# Side-chain changes in a nanobody against a GreA/GreB family factor

The nanobody covers a mixed surface on a GreA/GreB family transcription elongation factor from Prosthecobacter. A hydrophobic patch, formed largely by strands, lies near a run of acidic residues and a short helical segment bearing an exposed valine.

Target sequence: MSKIHYYDRIRLRPLHTTESSEEDDLCIQIVYPQEADAVAGRISSEAPVGQAALHRKEGETITFNAQGQRMRMRIISIEKHGVTA

Starting nanobody: EVQLVESGGGLVQPGGSLRLSCAASGGISRSDIIGWFRQAPGKEREFVAAIITGILHTAYADSVKGRFTISADNSKNTAYLQMNSLKPEDTAVYYCAKRDKYGRMDWGQGTLVTVSS

This is the structural model for those sequences.
């Protein structure tokens, strides 16, 4: 299992219910801070979710704090992205 | 199917405040991204603020950081932009946009904000 690296797209599932649901999944791309574009789903590695997800593997649970709330999410899938010209 | 209706624009003096609302008729899902954009006369539309409600992630353009606050209330299907310390440079038509989990974008009609003495 490869680890999440910059430019990877990841699918995250919230763990806030007793039933997991694909409809609650978030798809984001982890990028360097200067490349962030929240509307496009490009999230800075320095954001709470980015810090928690970077270097993690599929199936792992991540926890981070956002606006005073503790968030728990599972990494459902990683789509690897290489450097392109 | 999804309609976004902005409201709350108007004329305000420099240093004043306004709160914009964006009502989403199709609702706001935790997987949605809500954004605010603005377009001044003769200029290109520019990003202002965004929120990803499922992770409470917010982002702001440098020109508005510390002055504007984006929020959302999913139970009311409404997103908000609180604009404080307004400057003449903030004069623009403000647009709400929603991006769903499939990447589909919906735009509101816009609401005019004028900051002038």
């Amino acid at each position: 299992m490869s680890k999440i690296h910059y430019y990877d797209r990841i699918r995250l599932r919230p763990l806030h219910t007793t039933e997991s649901s694909e409809e609650d999944d978030l798809c984001i791309q982890i990028v360097y801070p200067q490349e962030a574009d929240a509307v496009a789903g490009r999230i800075s590695s320095e954001a709470p979710v980015g810090q928690a997800a970077l270097h993690r593997k599929e199936g792992e649970t991540i926890t981070f704090n956002a606006q005073g709330q503790r968030m728990r999410m599972r990494i459902i899938s990683i789509e690897k992205h290489g450097v392109t010209a | 199917e999804v309609q976004l209706v902005e409201s709350g624009g108007g004329l305000v003096q420099p240093g004043g405040s306004l709160r914009l609302s964006c009502a989403a008729s199709g609702g706001i899902s935790r997987s949605d991204i809500i954004g605010w954009f603005r377009q001044a006369p003769g200029k290109e539309r520019e990003f202002v603020a965004a929120i990803i409600t499922g992770i409470l992630h917010t982002a702001y353009a440098d020109s508005v950081k510390g002055r504007f606050t984006i929020s959302a209330d999913n139970s009311k299907n409404t997103a908000y932009l609180q604009m404080n310390s307004l400057k003449p440079e903030d004069t623009a038509v403000y647009y709400c946009a929603k991006r769903d989990k499939y990447g589909r974008m919906d735009w509101g009609q816009g609401t005019l904000v004028t900051v002038s003495s």

Every structure and binding outcome here is predicted from a modelled interface, not measured. Numbering is sequential along each chain and follows no antibody scheme.

At the start, the binder's CDR2 covers the hydrophobic patch, with Ile55 against target Leu26, Val49, Phe64 and Met73. Binder Ile33, Phe37, Phe47 and Met105 gather around target Val39, and binder Lys101 hydrogen-bonds to the backbone of target Glu22. Each design is made from the best so far, called the working design, and compared with it.

## 1. G54F

The prediction for G54F is that binding is sharply down. Binder Gly54, in CDR2, only grazes target Leu26 and Met71, whereas phenylalanine rests on target Pro14 and His16. Contacts also appear at target Ala38 and Val39, so the contacts alone do not explain the loss. A bulky ring may strain the loop, and the swap is dropped.

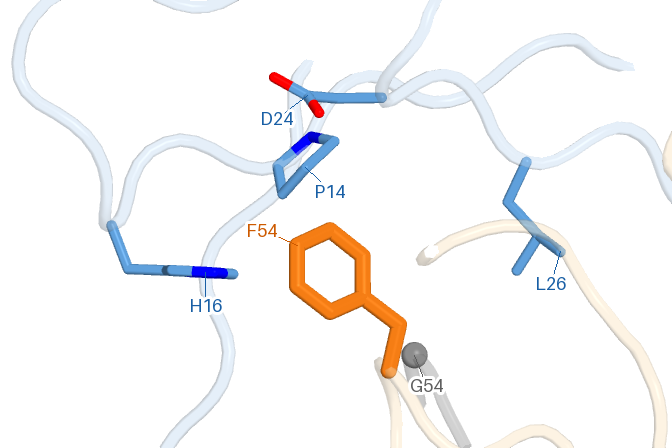
G54F near target Pro14, His16, Asp24 and Leu26, with the old side chain in gray, the new one in orange and target residues in blue. Each close-up shows one of several predicted models, with close polar atoms joined by dashes; the text follows the consensus of the predictions, so the two can differ.

## 2. R30V/A59R

With R30V/A59R, predicted binding suffers greatly. Beforehand, binder Arg30 in CDR1 brushes target His16, Leu26 and Met71, and binder Ala59 in CDR2 brushes target Ala38. The variant cannot be placed reliably on the target, so its contacts are unknown and neither swap can be singled out. The starting sequence remains the working design.

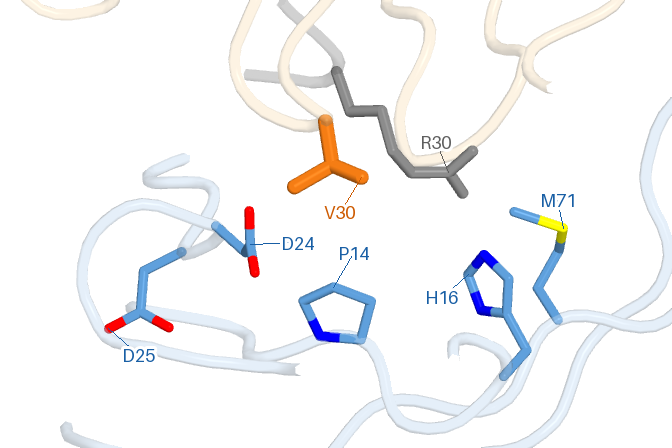
R30V near target Pro14, His16, Asp24, Asp25 and Met71.

## 3. R30I/G54A

Judged against the working design, R30I/G54A confers improved predicted binding. Binder Ile30 settles against target Asp24, where arginine made only glancing contacts. Binder Ala54 stays in light contact with the edge of the hydrophobic patch, and nearby Leu56 gains packing with target Met71. A closer nonpolar fit may explain the gain, though the credit cannot be divided. Both swaps are carried forward.

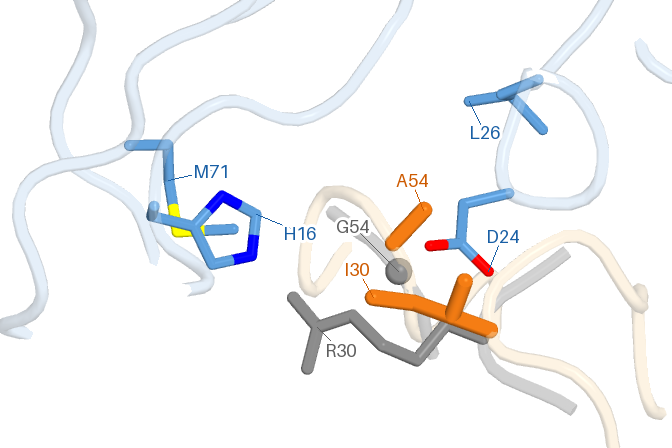
R30I/G54A with target His16, Asp24, Leu26 and Met71.

## 4. R99Y/K101R

As a result of R99Y/K101R, modelled affinity is lost. In the binder's CDR3, Arg99 lies against target Ala40, while its replacement only skims target Val39. Binder Lys101 hydrogen-bonds to the backbone of target Glu22 and Glu23; arginine gives this up and sits near the like charge of target Arg11. Binder Met105 also leaves target Val39. Any of these changes could contribute, and neither swap is kept.

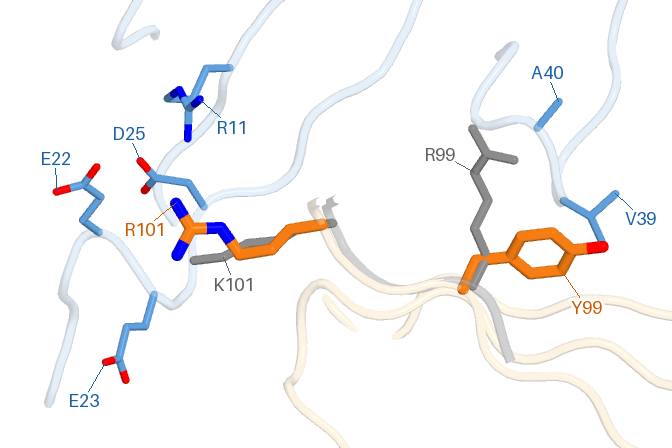
R99Y/K101R with target Arg11, Glu22, Glu23, Val39 and Ala40.

## 5. I52T

The I52T variant's computed affinity is far lower than that of the working design. Binder Ile52, in CDR2, spans target Leu26 and Ile43, but threonine reaches only Leu26. Binder Leu56 loses target Ala66, although binder Ala50 gains target Ala38. A smaller, polar side chain probably suits this hydrophobic surface poorly, and isoleucine stays.

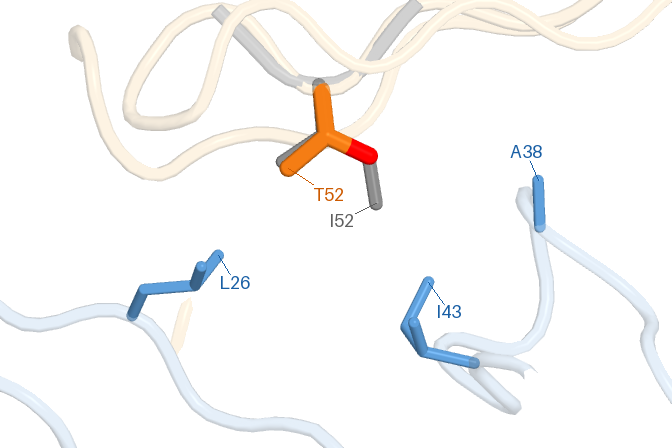
I52T with target Leu26, Ala38 and Ile43.

## 6. S31K/R99Y

The call for S31K/R99Y is that predicted binding is steeply down. Binder Ser31, in CDR1, lightly touches the target from Glu23 to Leu26. Lysine packs against target Glu23 and Asp24 and hydrogen-bonds to the Glu23 backbone. However, binder Tyr99 gives up target Ala40, binder Ile30 leaves target Asp24, and binder Leu56 loses both its packing with target Ala66 and its backbone bond to target Gln67. These losses may outweigh the local gain, and the pair is discarded.

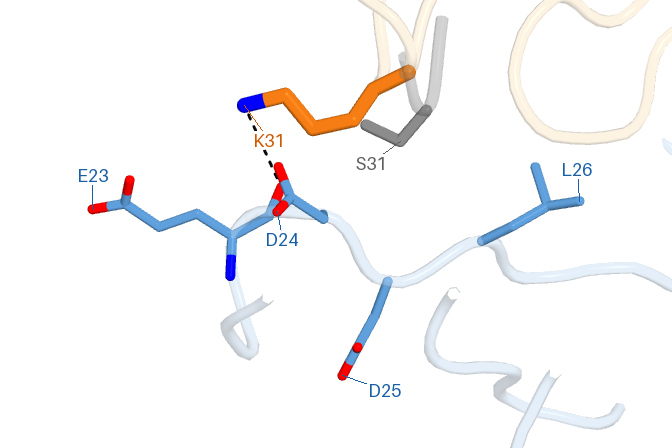
S31K with target Glu23, Asp24, Asp25 and Leu26.

## 7. S31R/I55T

In the case of S31R/I55T, modelled binding suffers severely. The swaps enlarge the binder's lightly engaged Ser31 and put a polar residue in place of Ile55, which sits in the target's hydrophobic patch. No dependable bound arrangement emerges, so weakened hydrophobic packing is only a possible cause. The working design is unchanged.

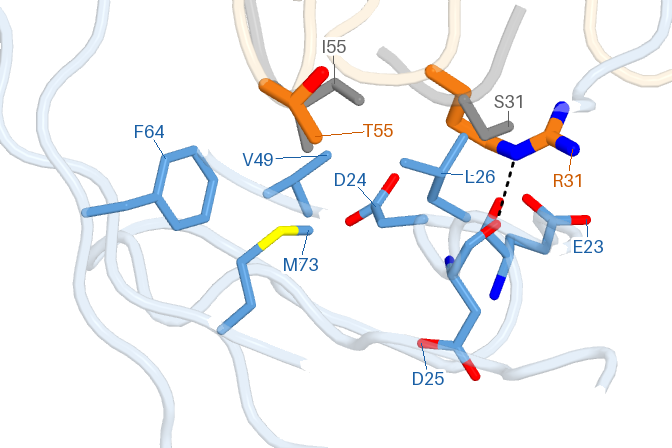
S31R/I55T with target Glu23 through Leu26, Val49, Phe64 and Met73.

## 8. T58L

Relative to the working design, T58L confers stronger predicted binding. Binder Thr58, in CDR2, scarcely reaches target Gln67, while leucine packs against this loop residue, probably helped by its greater length. Binder Leu56 loses its backbone bond to the same glutamine, but binder Ser31 gains hydrogen bonds to the backbone of target Asp24 and Asp25. The benefit may therefore include a small shift across the interface. T58L joins the working design.

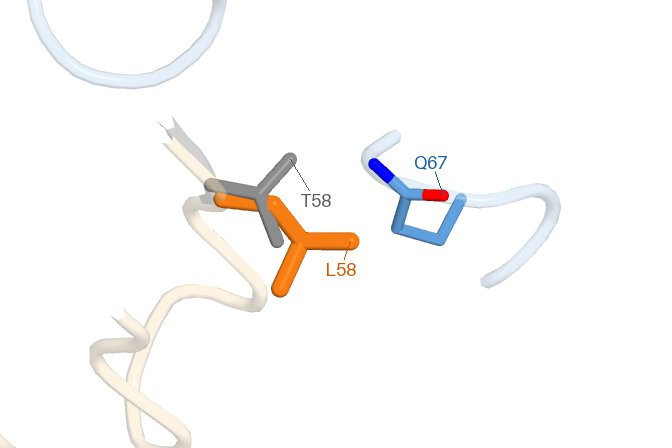
T58L beside target Gln67.

## 9. A54G/H57F

Following A54G/H57F, much of the computed affinity is lost. Binder His57, in CDR2, contacts target Ile43, and phenylalanine extends this to target Ala38 and Ala47. Binder position 54 remains in marginal contact as glycine. Meanwhile, binder Ser31 loses its hydrogen bonds and its packing with target Leu26. The wider aromatic contact does not make the pair favorable, and neither swap is retained.

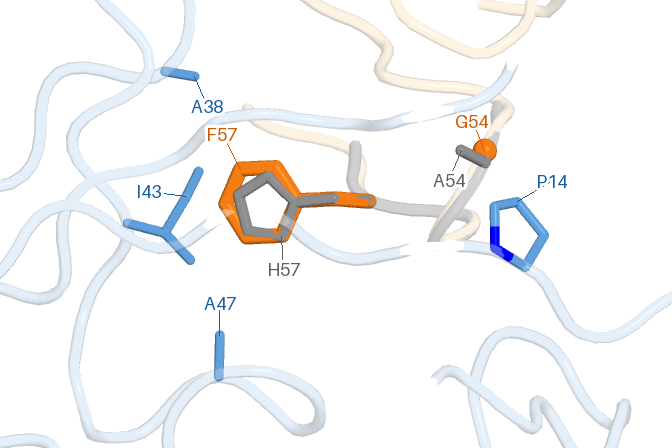
A54G/H57F with target Pro14, Ala38, Ile43 and Ala47.

## 10. S31K/I33F

The S31K/I33F variant's expected affinity is lower than the working design's. Binder Lys31 only grazes target Glu23 and Asp24, without serine's hydrogen bonds. Binder Phe33, in CDR1, keeps target Val39 and adds Ala38. The binder's CDR3 contacts also change: Arg99 trades target Ala40 for a bond to the Val39 backbone, Lys101 releases target Glu22, and Met105 leaves target Val39. The larger side chains may displace their neighbors, and both are rejected.

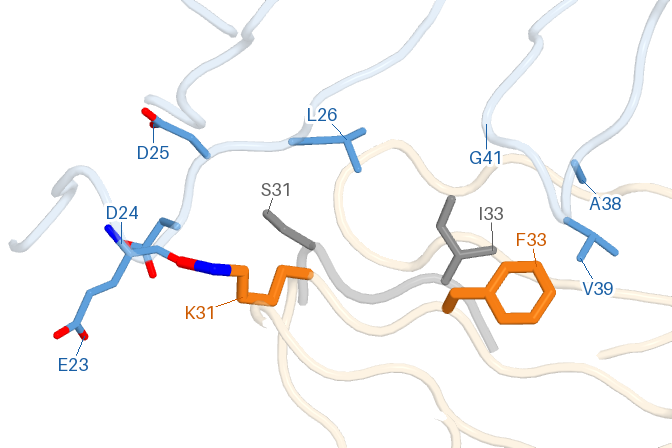
S31K/I33F with target Glu23 through Leu26, Ala38 and Val39.

## 11. I30R/H57Y

For I30R/H57Y, the prediction is that binding is down. Binder Ile30 rests on target Pro14 and Asp24, whereas the restored arginine merely brushes target His16 and Thr17. Binder Tyr57 keeps histidine's contact with target Ile43 and adds Ala38 and Ala47, while binder Leu58 loses target Gln67. A larger ring at 57 again accompanies a loss, but its own effect is not isolated. Neither swap is kept.

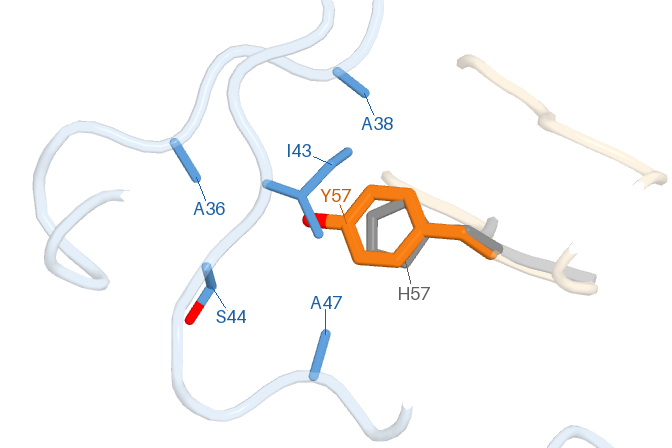
H57Y with target Ala36, Ala38, Ile43, Ser44 and Ala47.

## 12. S31E

With S31E, computed binding suffers heavily. Glutamate keeps serine's packing with target Leu26 but loses the hydrogen bonds to the target backbone and brings a negative charge close to target Asp24. Binder Lys101 also loses its bond to target Glu22, though binder Ala54 gains target Leu26. Added bulk and repulsion from the acidic run are both plausible causes, and the swap is dropped.

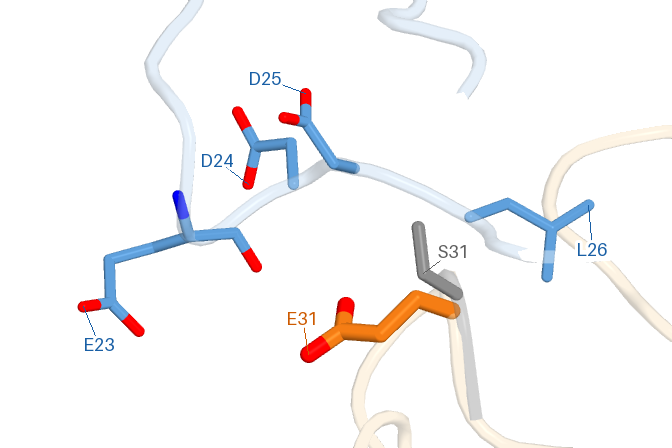
S31E with target Glu23, Asp24, Asp25 and Leu26.

## 13. S29G

Judged against the working design, S29G confers essentially no change in predicted binding. Binder Ser29, in CDR1, only skims target Glu23 and Asp24, and glycine makes no lasting contact. This side chain appears to contribute little, and the working design keeps serine.

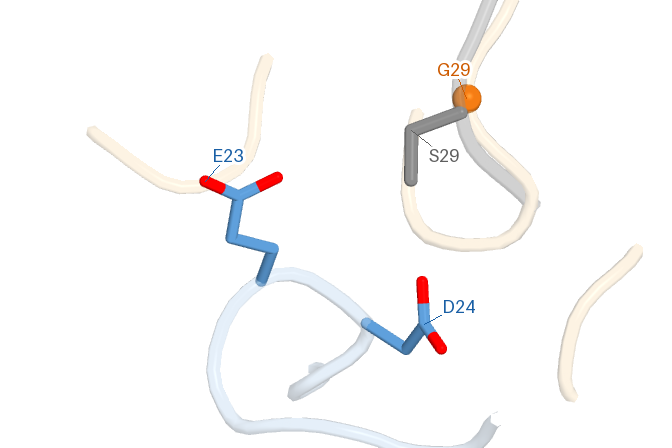
S29G beside target Glu23 and Asp24.

## 14. S31L

As a result of S31L, modelled affinity falls sharply. Leucine packs against target Asp24 and Leu26 as serine does, but its side chain cannot hydrogen-bond. Binder Ile30 loses target Asp24, and binder Lys101 loses target Glu22. Because an uncharged residue also fares badly here, size may matter apart from charge. The swap is not adopted.

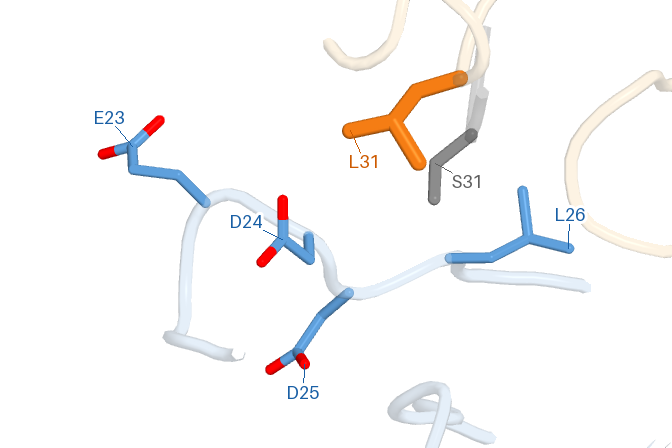
S31L with target Glu23, Asp24, Asp25 and Leu26.

## 15. R99Y

The R99Y variant's predicted affinity is far below that of the working design. Tyrosine keeps arginine's contact with target Ala40 and adds Val39, so lost packing does not explain the result. Arginine's charge or flexibility may matter, and it stays. Tested alone, this swap becomes a plausible contributor to the losses in designs 4 and 6.

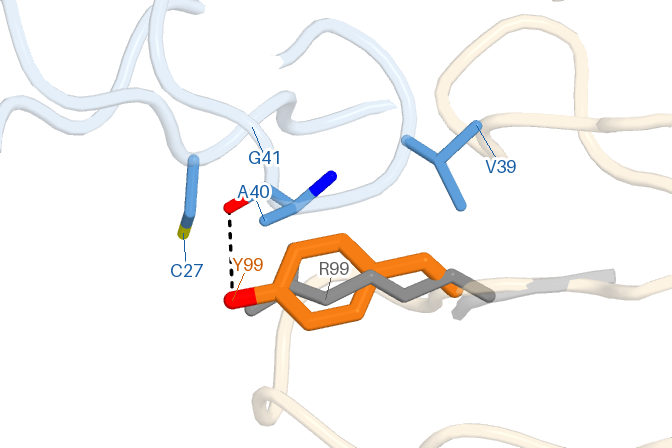
R99Y with target Cys27, Val39, Ala40 and Gly41.

## 16. I55F

The call for I55F is that computed binding is far down. Phenylalanine retains isoleucine's contacts with target Leu26, Val49, Phe64 and Met73 and also reaches target Ile28. However, binder Ser31 loses its hydrogen bonds and its contact with target Leu26. The ring may be too large to sit in the patch without shifting the binder, and isoleucine is retained.

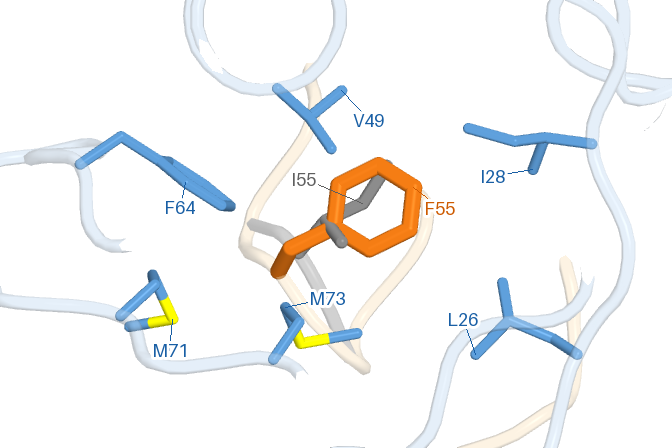
I55F with target Leu26, Ile28, Val49, Phe64 and Met73.

## 17. S31K/L56V

In the case of S31K/L56V, expected binding suffers greatly. Binder Lys31 replaces serine's bonds to target Asp24 and Asp25 with bonding to the backbone of target Glu23. In CDR2, binder Val56 keeps target Ala66, Gln67 and Met71 but lacks leucine's contact with Gln69. Either bulk at 31 or shorter reach at 56 could be responsible, and the pair is discarded.

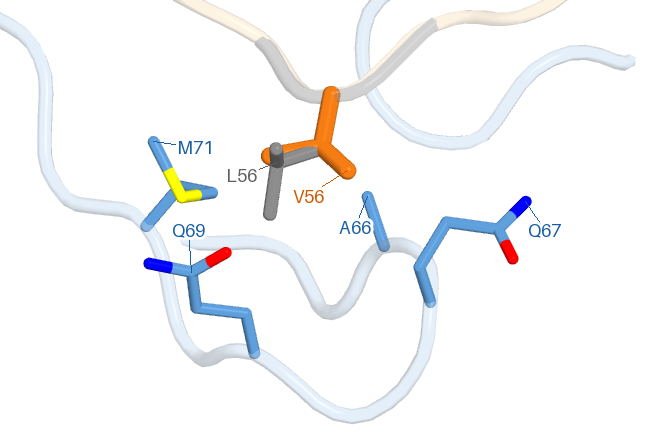
L56V with target Ala66, Gln67, Gln69 and Met71.

## 18. S31G

Compared with the working design, S31G confers improved predicted binding. Glycine gives up serine's hydrogen bonds and only lightly touches target Asp24, Asp25 and Leu26. Binder Lys101 gains packing with target Asp25, while binder Leu58 loses target Gln67. These contacts do not readily explain the gain. Less bulk or more backbone freedom may ease CDR1 against the acidic run, which would fit the losses with larger residues. The swap is kept.

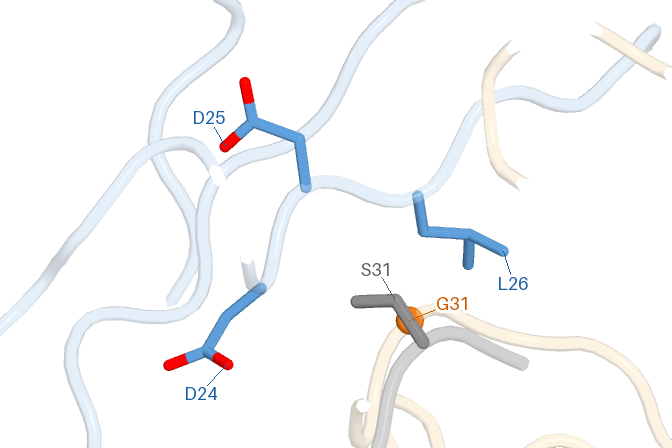
S31G with target Asp24, Asp25 and Leu26.

## The final design

Design 18 is the best overall. It carries R30I/S31G/G54A/T58L, has a confidently modelled interface and is predicted to bind far better than the starting nanobody.

Final sequence: EVQLVESGGGLVQPGGSLRLSCAASGGISIGDIIGWFRQAPGKEREFVAAIITAILHLAYADSVKGRFTISADNSKNTAYLQMNSLKPEDTAVYYCAKRDKYGRMDWGQGTLVTVSS

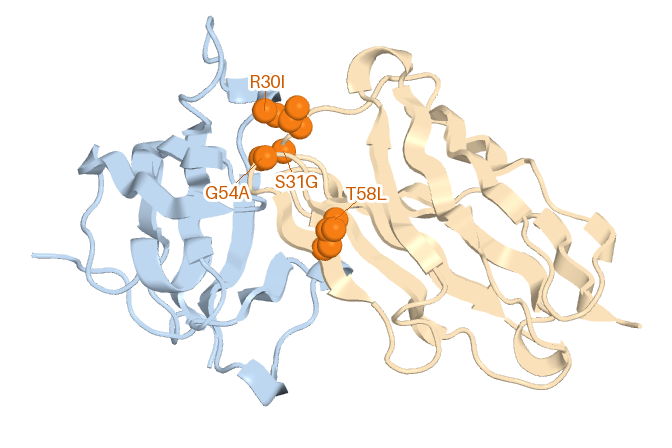
The whole final complex, with the target in pale blue, the binder in pale orange and side chains that differ from the start as orange spheres.

## What this target wants from a binder

The predictions favor aliphatic CDR2 side chains over the target's hydrophobic patch: binder Ile52 on target Leu26, binder Ile55 among target Leu26, Val49, Phe64 and Met73, and binder Leu56 along target Ala66, Gln67, Gln69 and Met71. Binder His57 covers target Ile43, and the binder's nonpolar Ile33, Phe37, Phe47 and Met105 surround target Val39. Leucine is preferred to threonine at binder position 58, although its packing does not persist, and Ile30 and Ala54 are favored as a pair.

Beside the acidic run, the predictions favor a very small residue at binder position 31, with glycine ahead of serine. They also favor keeping binder Arg99 and, on less direct evidence, Lys101, even though these end up near target Arg9 and Arg11.

The binder changes to avoid, by the same predictions, are bulk or negative charge at 31, threonine at 52, and aromatic rings at 54, 55 or 99. Those rings all add contacts while lowering predicted affinity, which suggests that fit matters more on this surface than the extent of contact.